# Editing a minibinder against a bacteriocin immunity protein

The target is a bacteriocin immunity protein from Ligilactobacillus murinus.

Target sequence: MLTVKKDDVLLLLKSFKYSLEADGFSNSDLNFIDIASEKIKNNYTIRTEVNVVYQNFFTLNLIEKKSLSKETKELLYQLKKISNSGSIWTKINDLMTTNTWLGR

Starting binder: SIFREIAERLLDFIETDDPEEVAARVIMIIYFESDPEDEEDWERLYRDYDEALEIVKEILAERNQ

In silico complex, binder last:
Amino acid sequence: MLTVKKDDVLLLLKSFKYSLEADGFSNSDLNFIDIASEKIKNNYTIRTEVNVVYQNFFTLNLIEKKSLSKETKELLYQLKKISNSGSIWTKINDLMTTNTWLGR
Amino acid sequence: SIFREIAERLLDFIETDDPEEVAARVIMIIYFESDPEDEEDWERLYRDYDEALEIVKEILAERNQ
């Protein structure tokens, strides 16, 4: 439903990764962002891949419990808007079926 | 509890039994409409996550007996 351009999303994801690194997240824990970016470059569905990033980050910070900068919170809000373009049933199904884990 | 009910069903359906991953998904299910915005929101999630994690570990221990 929400229409976003591929290049804008790829820039958003890159900015999110850099902002997370500035907040103290290890680069080795952020590969899920690069994976989603590559999938979007290969024409995978933008909403789905952004949702994967959002869920992986949610999981990561439940574990790490870091205080997030204002920049990170703004970028996270933008990712949330893209991922939330579906119905409540779509969001529930995403939580039950998405392979979003960090490989830990 | 609701944490336990969700965790039991997740462990039946998903491919991982890593307690941290299962507990995180329990929290995301419970809070699917209530995305955290400020630090107090995140602090609440951290506490609920820690509780969910302990419950998941209990379930896994019970299933291994």
């Amino acid at each position: 439903m929400l229409t976003v351009k591929k290049d804008d999303v790829l820039l958003l994801l890159k900015s999110f990764k850099y902002s997370l690194e500035a907040d103290g997240f290890s680069n080795s824990d952020l590969n899920f962002i690069d994976i989603a970016s590559e999938k979007i470059k290969n024409n995978y569905t933008i909403r789905t891949e952004v949702n994967v990033v959002y869920q992986n980050f949610f999981t990561l910070n439940l574990i790490e419990k870091k205080s997030l900068s204002k920049e990170t919170k703004e970028l996270l809000y933008q990712l949330k808007k893209i991922s939330n373009s579906g119905s409540i049933w779509t969001k529930i199904n995403d939580l039950m079926t998405t392979n979003t884990w960090l490989g830990r | 509890s609701i944490f336990r009910e969700i965790a039991e069903r997740l462990l039946d359906f998903i491919e991982t039994d890593d307690p941290e991953e299962v507990a995180a998904r329990v929290i995301m299910i419970i809070y699917f409409e209530s995305d955290p915005e400020d630090e107090e929101d995140w602090e609440r999630l951290y506490r609920d996550y820690d509780e969910a994690l302990e419950i998941v570990k209990e379930i896994l221990a019970e299933r291994n007996q």

All structures here are predicted, and the binding outcomes are computed from them rather than measured.

## Asp35Asn

What would you expect if Asp35Asn were applied to the binder? Expect roughly unchanged binding. This loop residue trades its contact with target Lys80 for one with target Tyr77, while the nearby binder backbone gains hydrogen bonds to target Lys80 and Lys73. These may offset the lost charge. The starting design remains the incumbent, the best so far.

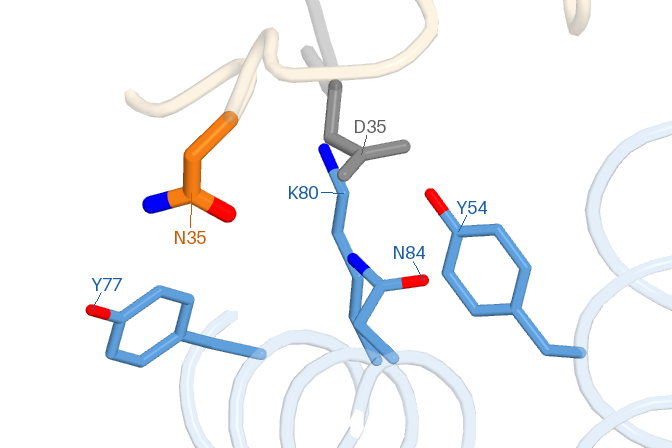
Asp35Asn, with the old side chain gray, the new one orange, and target Tyr54, Tyr77, Lys80 and Asn84 blue. Throughout, dashed lines are the polar contacts of just the one model drawn; the description keeps to bonds found in a majority of the models.

## Tyr46Phe

What's the likely effect of Tyr46Phe? A predicted gain in binding. In helix 3, tyrosine hydrogen-bonds to target Asn61 and the backbone of target Lys66. Phenylalanine gives up both bonds but lies against target Asn61, Leu62 and Lys65. The hydroxyl's bonds may not have repaid the cost of removing it from water. This mutant becomes the incumbent.

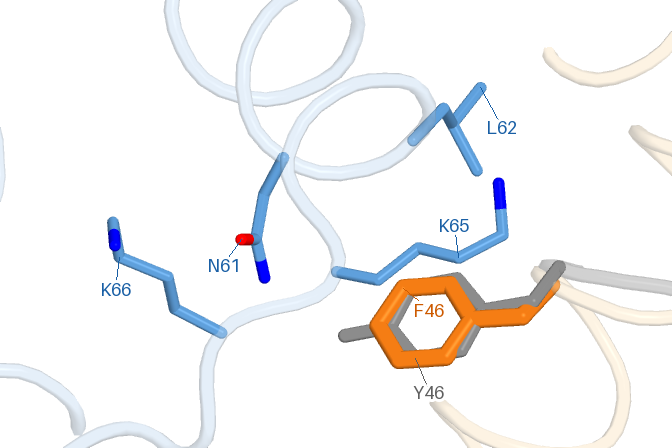
Tyr46Phe beside target Asn61, Leu62, Lys65 and Lys66.

## Glu21Thr

For binding to the target, is the Glu21Thr mutant an upgrade or a downgrade? Neither; the prediction is a sideways move. The helix 2 glutamate touches target Leu102 and forms a salt bridge with target Arg104, whereas threonine only grazes target Thr100. That bridge seems dispensable, and the incumbent stays.

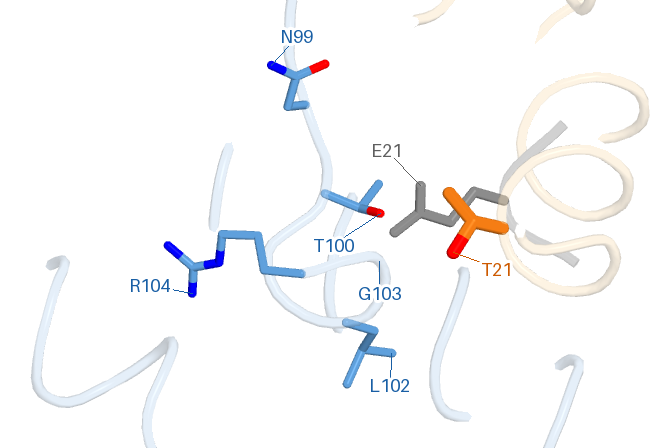
Glu21Thr near target Thr100, Leu102 and Arg104.

## Glu40Asp

Is this binder improved by Glu40Asp? It appears not; modelled binding hardly changes. Neither side chain at this helix 3 position keeps a consistent contact with the target, so shortening it while preserving the charge plausibly matters little. Glu40 is retained.

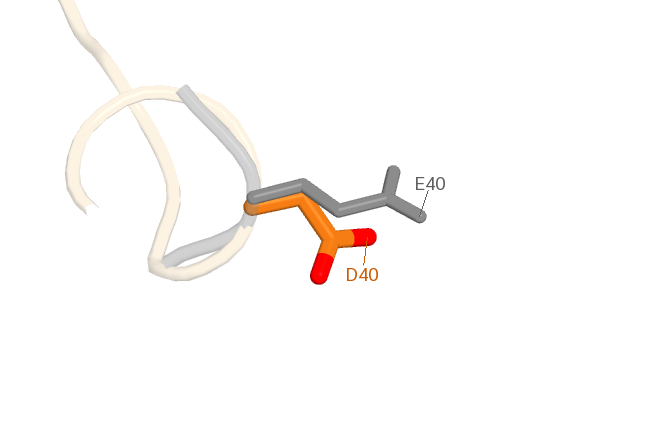
Glu40Asp, with no target residue close enough to draw.

## Phe32Ile

What would you expect from Phe32Ile? Expect stronger binding, probably. The loop phenylalanine contacts target Ile88, Lys91, Ile92 and Leu95, and isoleucine keeps all but Leu95. Elsewhere, binder Glu21 gains contact with target Trp101. A compact, branched side chain may fit this largely hydrophobic patch better than a flat ring. Ile32 joins the incumbent.

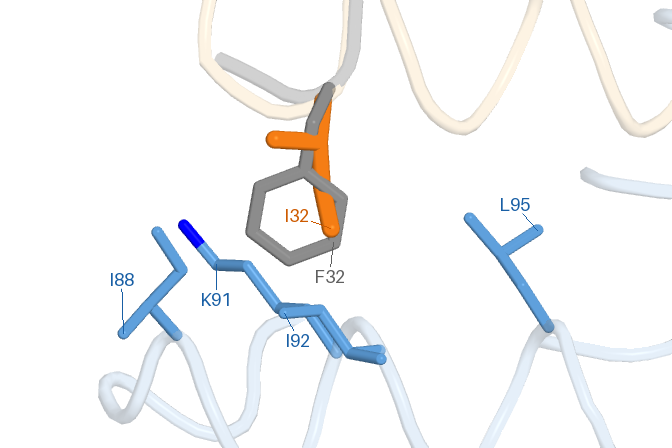
Phe32Ile against target Ile88, Lys91, Ile92 and Leu95.

## Ala24Leu + Arg25Leu

What's the likely effect of Ala24Leu + Arg25Leu? A large loss in predicted binding. In helix 2, Ala24 touches target Thr59, and leucine reaches target Leu62 and Trp101 as well. Leu25 also meets that tryptophan but cannot make arginine's hydrogen bond to the backbone of target Leu95. Binder Glu20 and Ile29 lose contacts too.

Crowding at position 24, the missing bond or both could be responsible. Neither edit is kept.

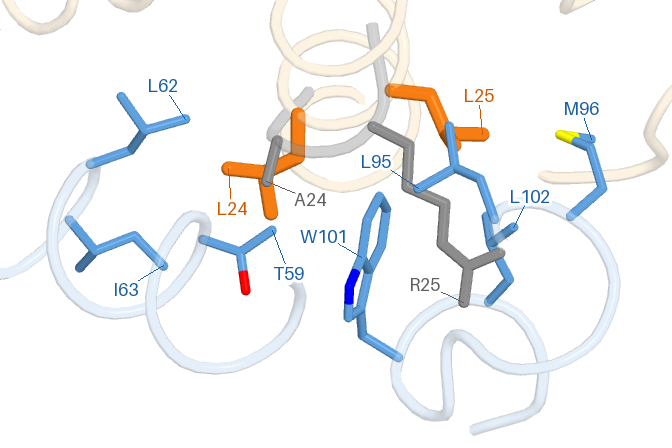
Ala24Leu + Arg25Leu among target Thr59, Leu62, Leu95 and Trp101.

## Met28Ser

Is the Met28Ser mutant an upgrade or a downgrade? A downgrade in computed binding. From helix 2, methionine spans target Gln55, Phe58 and Leu95, linking two helical stretches of the target. Serine loses Gln55 and offers a small polar group to the remaining hydrophobic pair, probably leaving the space underfilled. Met28 stays.

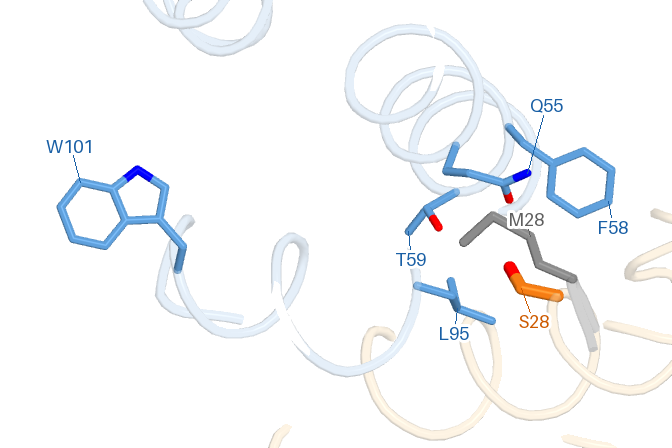
Met28Ser facing target Gln55, Phe58 and Leu95.

## Phe13Arg + Glu39Asp

Is this binder improved by Phe13Arg + Glu39Asp? It appears so; predicted binding strengthens. In helix 1, arginine touches target Met96 as phenylalanine did. In helix 3, the shorter Asp39 keeps the salt bridge to target Lys73 but drops a hydrogen bond to target Ser67. Binder Ile14 and Ile29 gain contacts with target Thr97 and Met96, respectively, while binder Glu33 loses its bridge to target Lys91.

The added packing may explain the gain, though neither edit can be credited alone. Both enter the incumbent.

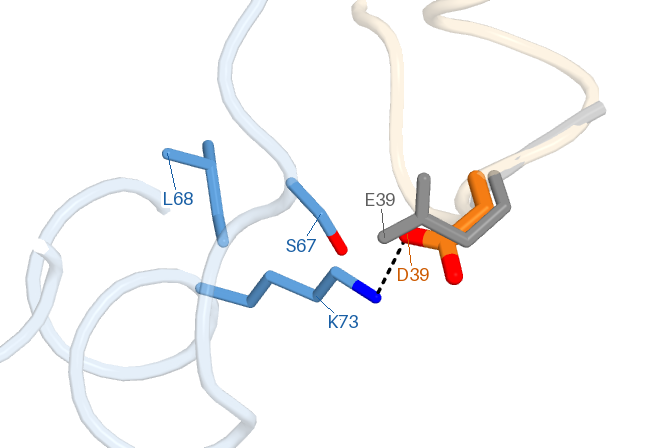
Glu39Asp near target Ser67, Leu68 and Lys73.

## Arg25Lys + Phe46Trp

What would you expect if Arg25Lys + Phe46Trp were applied? Expect about the same binding. Lysine preserves arginine's hydrogen bonds to the backbone of target Leu95 and Thr98. Tryptophan stays against target Leu62 and Lys65, reaches target Lys66 and bonds to the backbone of target Asn61. Binder Glu21 exchanges target Trp101 for a bond to Thr100, and the recently gained contacts of binder Ile14 and Ile29 disappear. Gains and losses may cancel, and the incumbent holds.

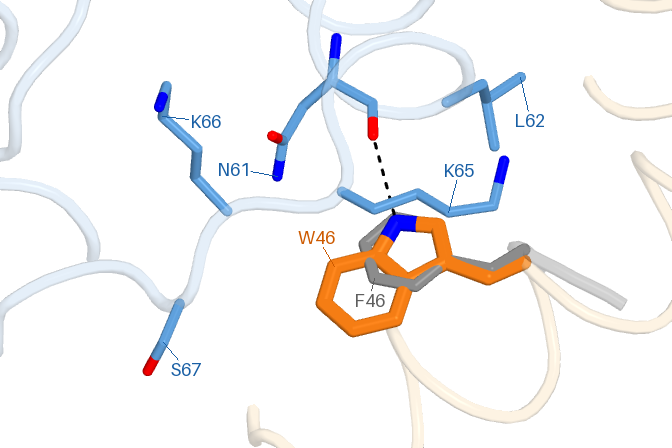
Phe46Trp beside target Asn61, Leu62, Lys65 and Lys66.

## Asp35Pro + Phe46Trp

What's the likely effect of Asp35Pro + Phe46Trp? A loss in modelled binding. In the incumbent, Asp35 has a hydrogen bond to target Tyr54 and a salt bridge to target Lys80. Proline merely rests against that lysine, while Trp46 repeats its previous contacts. Proline is the likelier cause, since it restricts the loop and lacks the polar group of aspartate or asparagine, but it is not tested alone. Both edits are dropped.

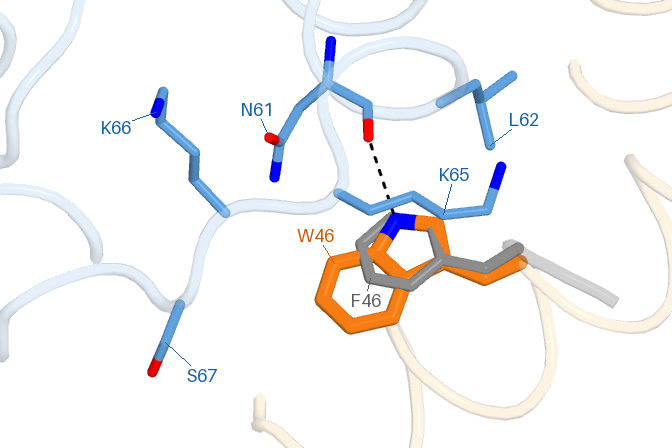
Phe46Trp with target Asn61, Leu62 and Lys65 through Ser67.

## Arg13Trp + Trp42Tyr

Is the Arg13Trp + Trp42Tyr mutant an upgrade or a downgrade? A steep predicted downgrade. Position 13 still touches target Met96. In helix 3, Trp42 lies against target Phe57, Asn61 and Leu68, whereas tyrosine keeps only Leu68 and picks up target Lys73. Among other shifts, binder Asp35 loses its bond to target Tyr54, and binder Asp18 gains a bridge to target Arg104.

Losing the broad indole ring is a plausible cause, although Trp13 may contribute. The incumbent stands.

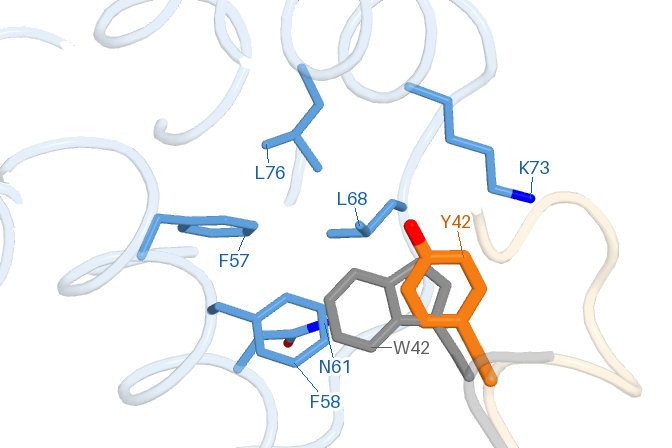
Trp42Tyr among target Phe57, Asn61, Leu68 and Lys73.

## Glu21Leu

Is this binder improved by Glu21Leu? It appears not; computed binding stays about level. The side chain's contact moves from target Trp101 to Arg104. Binder Glu15 and Asp18 gain polar contacts, while binder Ile14 and Ile32 lose some packing. As with threonine, position 21 seems tolerant of losing its charge. Glu21 remains.

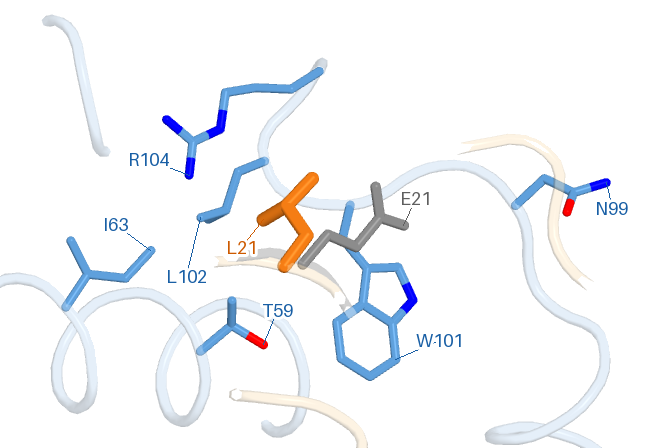
Glu21Leu near target Asn99, Trp101 and Arg104.

## Glu21Leu + Phe46Trp

What would you expect from Glu21Leu + Phe46Trp? Expect little change in binding. Leu21 only brushes target Thr59, Ile63 and Trp101, and Trp46 again bonds to the backbone of target Asn61. Because Glu21Leu alone is neutral, the larger ring and its extra bond seem to offer no net advantage over phenylalanine. Neither edit is adopted.

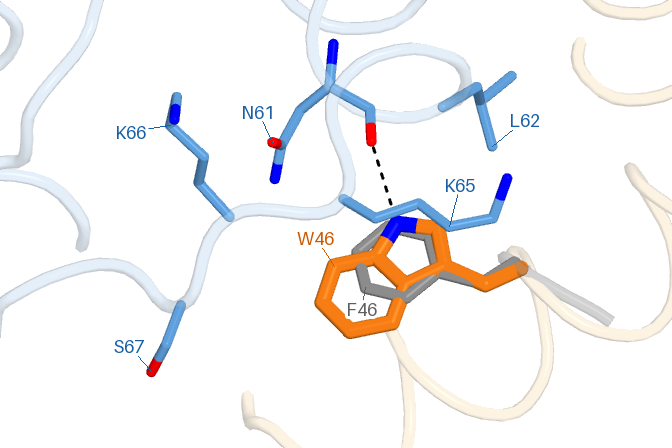
Phe46Trp alongside target Asn61, Leu62, Lys65 and Lys66.

## Arg25His

What's the likely effect of Arg25His? A predicted loss in binding. Histidine touches target Leu95 but forfeits the hydrogen bonds to the backbone of target Leu95 and Thr98. Binder Ile14, Glu21 and Ile29 also lose contacts, though others form elsewhere. Since lysine preserves those bonds, this site seems to suit a long, positively charged donor that can reach the carbonyl oxygens. Arg25 stays.

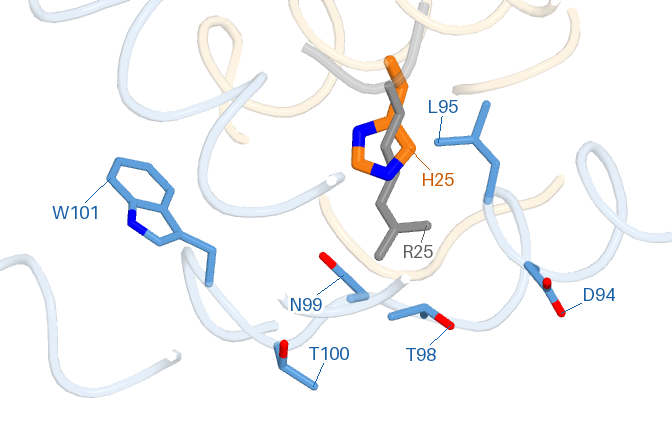
Arg25His near target Leu95, Thr98 and Trp101.

## Ile32Phe

Is the Ile32Phe mutant an upgrade or a downgrade? A large downgrade in predicted binding. The restored phenylalanine keeps target Ile88 and Ile92 but loses target Lys91. The direction agrees with the earlier Phe32Ile result, although so small a contact change does not explain the size of the drop. Ile32 is retained.

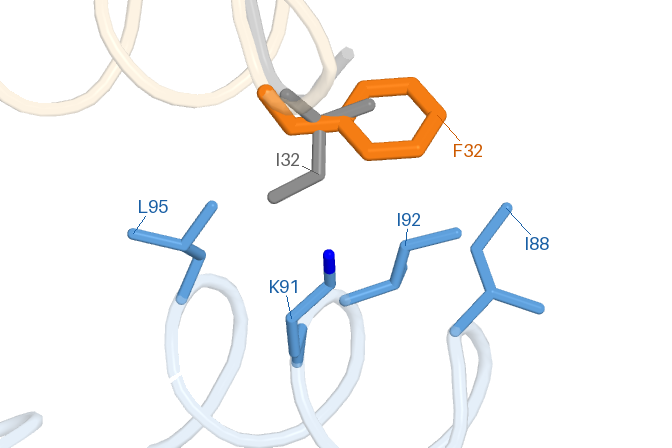
Ile32Phe against target Ile88, Lys91, Ile92 and Leu95.

## Ile32Tyr + Phe46Trp

Is this binder improved by Ile32Tyr + Phe46Trp? It appears not; modelled binding worsens. Tyrosine meets target Ile88, Lys91 and Ile92 just as isoleucine does, and Trp46 makes its usual contacts, so the contacts give no clear cause. With Trp46 seemingly neutral elsewhere, suspicion falls on the shape of an aromatic ring at position 32. The incumbent is unchanged.

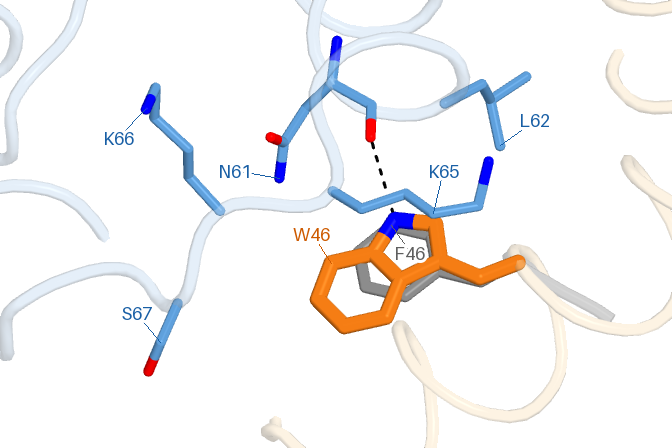
Phe46Trp near target Asn61, Leu62, Lys65 and Lys66.

## Ile27Val

What would you expect if Ile27Val were applied? Expect weaker binding, likely. This helix 2 residue touches target Leu62 either way, but binder Tyr49 loses contact with target Ile63. Removing a single carbon may loosen the hydrophobic cluster where helices 2 and 3 meet the target. Ile27 stays.

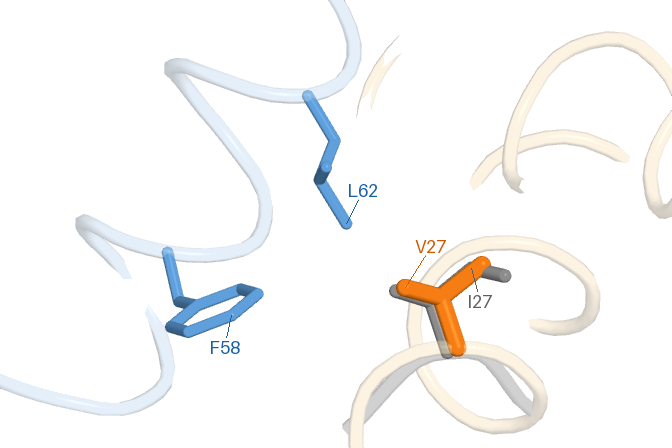
Ile27Val beside target Phe58 and Leu62.

## Phe13Arg + Phe32Ile + Glu39Asp + Tyr46Phe

The best design overall carries these four edits. It is predicted to bind far better than the starting binder, and its interface is modelled with confidence.

Final binder: SIFREIAERLLDRIETDDPEEVAARVIMIIYIESDPEDDEDWERLFRDYDEALEIVKEILAERNQ

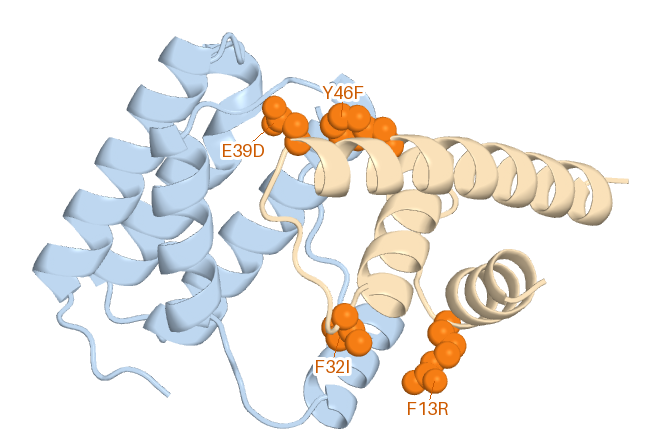
The final complex, with the target pale blue, the binder pale orange and the side chains that differ from the start as orange spheres.

## What this target wants from a binder

The predictions favor a closely fitted hydrophobic center. Binder Met28 spans target Phe58 and Leu95, binder Ile27, Phe46 and Tyr49 gather around target Leu62, and binder Trp42 covers target Phe57, Asn61 and Leu68. Position 32 does best with branched, aliphatic isoleucine against target Ile88 and Ile92. Position 46 prefers phenylalanine to tyrosine and appears to tolerate tryptophan.

Around that center, they favor arginine or lysine at position 25 to reach the backbone of target Leu95 and Thr98. The best design also pairs Asp35 and Asp39 with target Lys80 and Lys73, though asparagine serves about as well at 35 in the starting design, and Asp39 is favored only as tested, together with Arg13. Positions 21 and 40 tolerate the changes tried.

The predictions argue against aromatic rings at 32, smaller side chains at 27 or 28, and histidine at 25. Paired edits also cast doubt on leucines at 24 and 25, proline at 35, and tyrosine at 42 with tryptophan at 13. Overall, they appear to reward a well-fitting side chain more reliably than an extra hydrogen bond.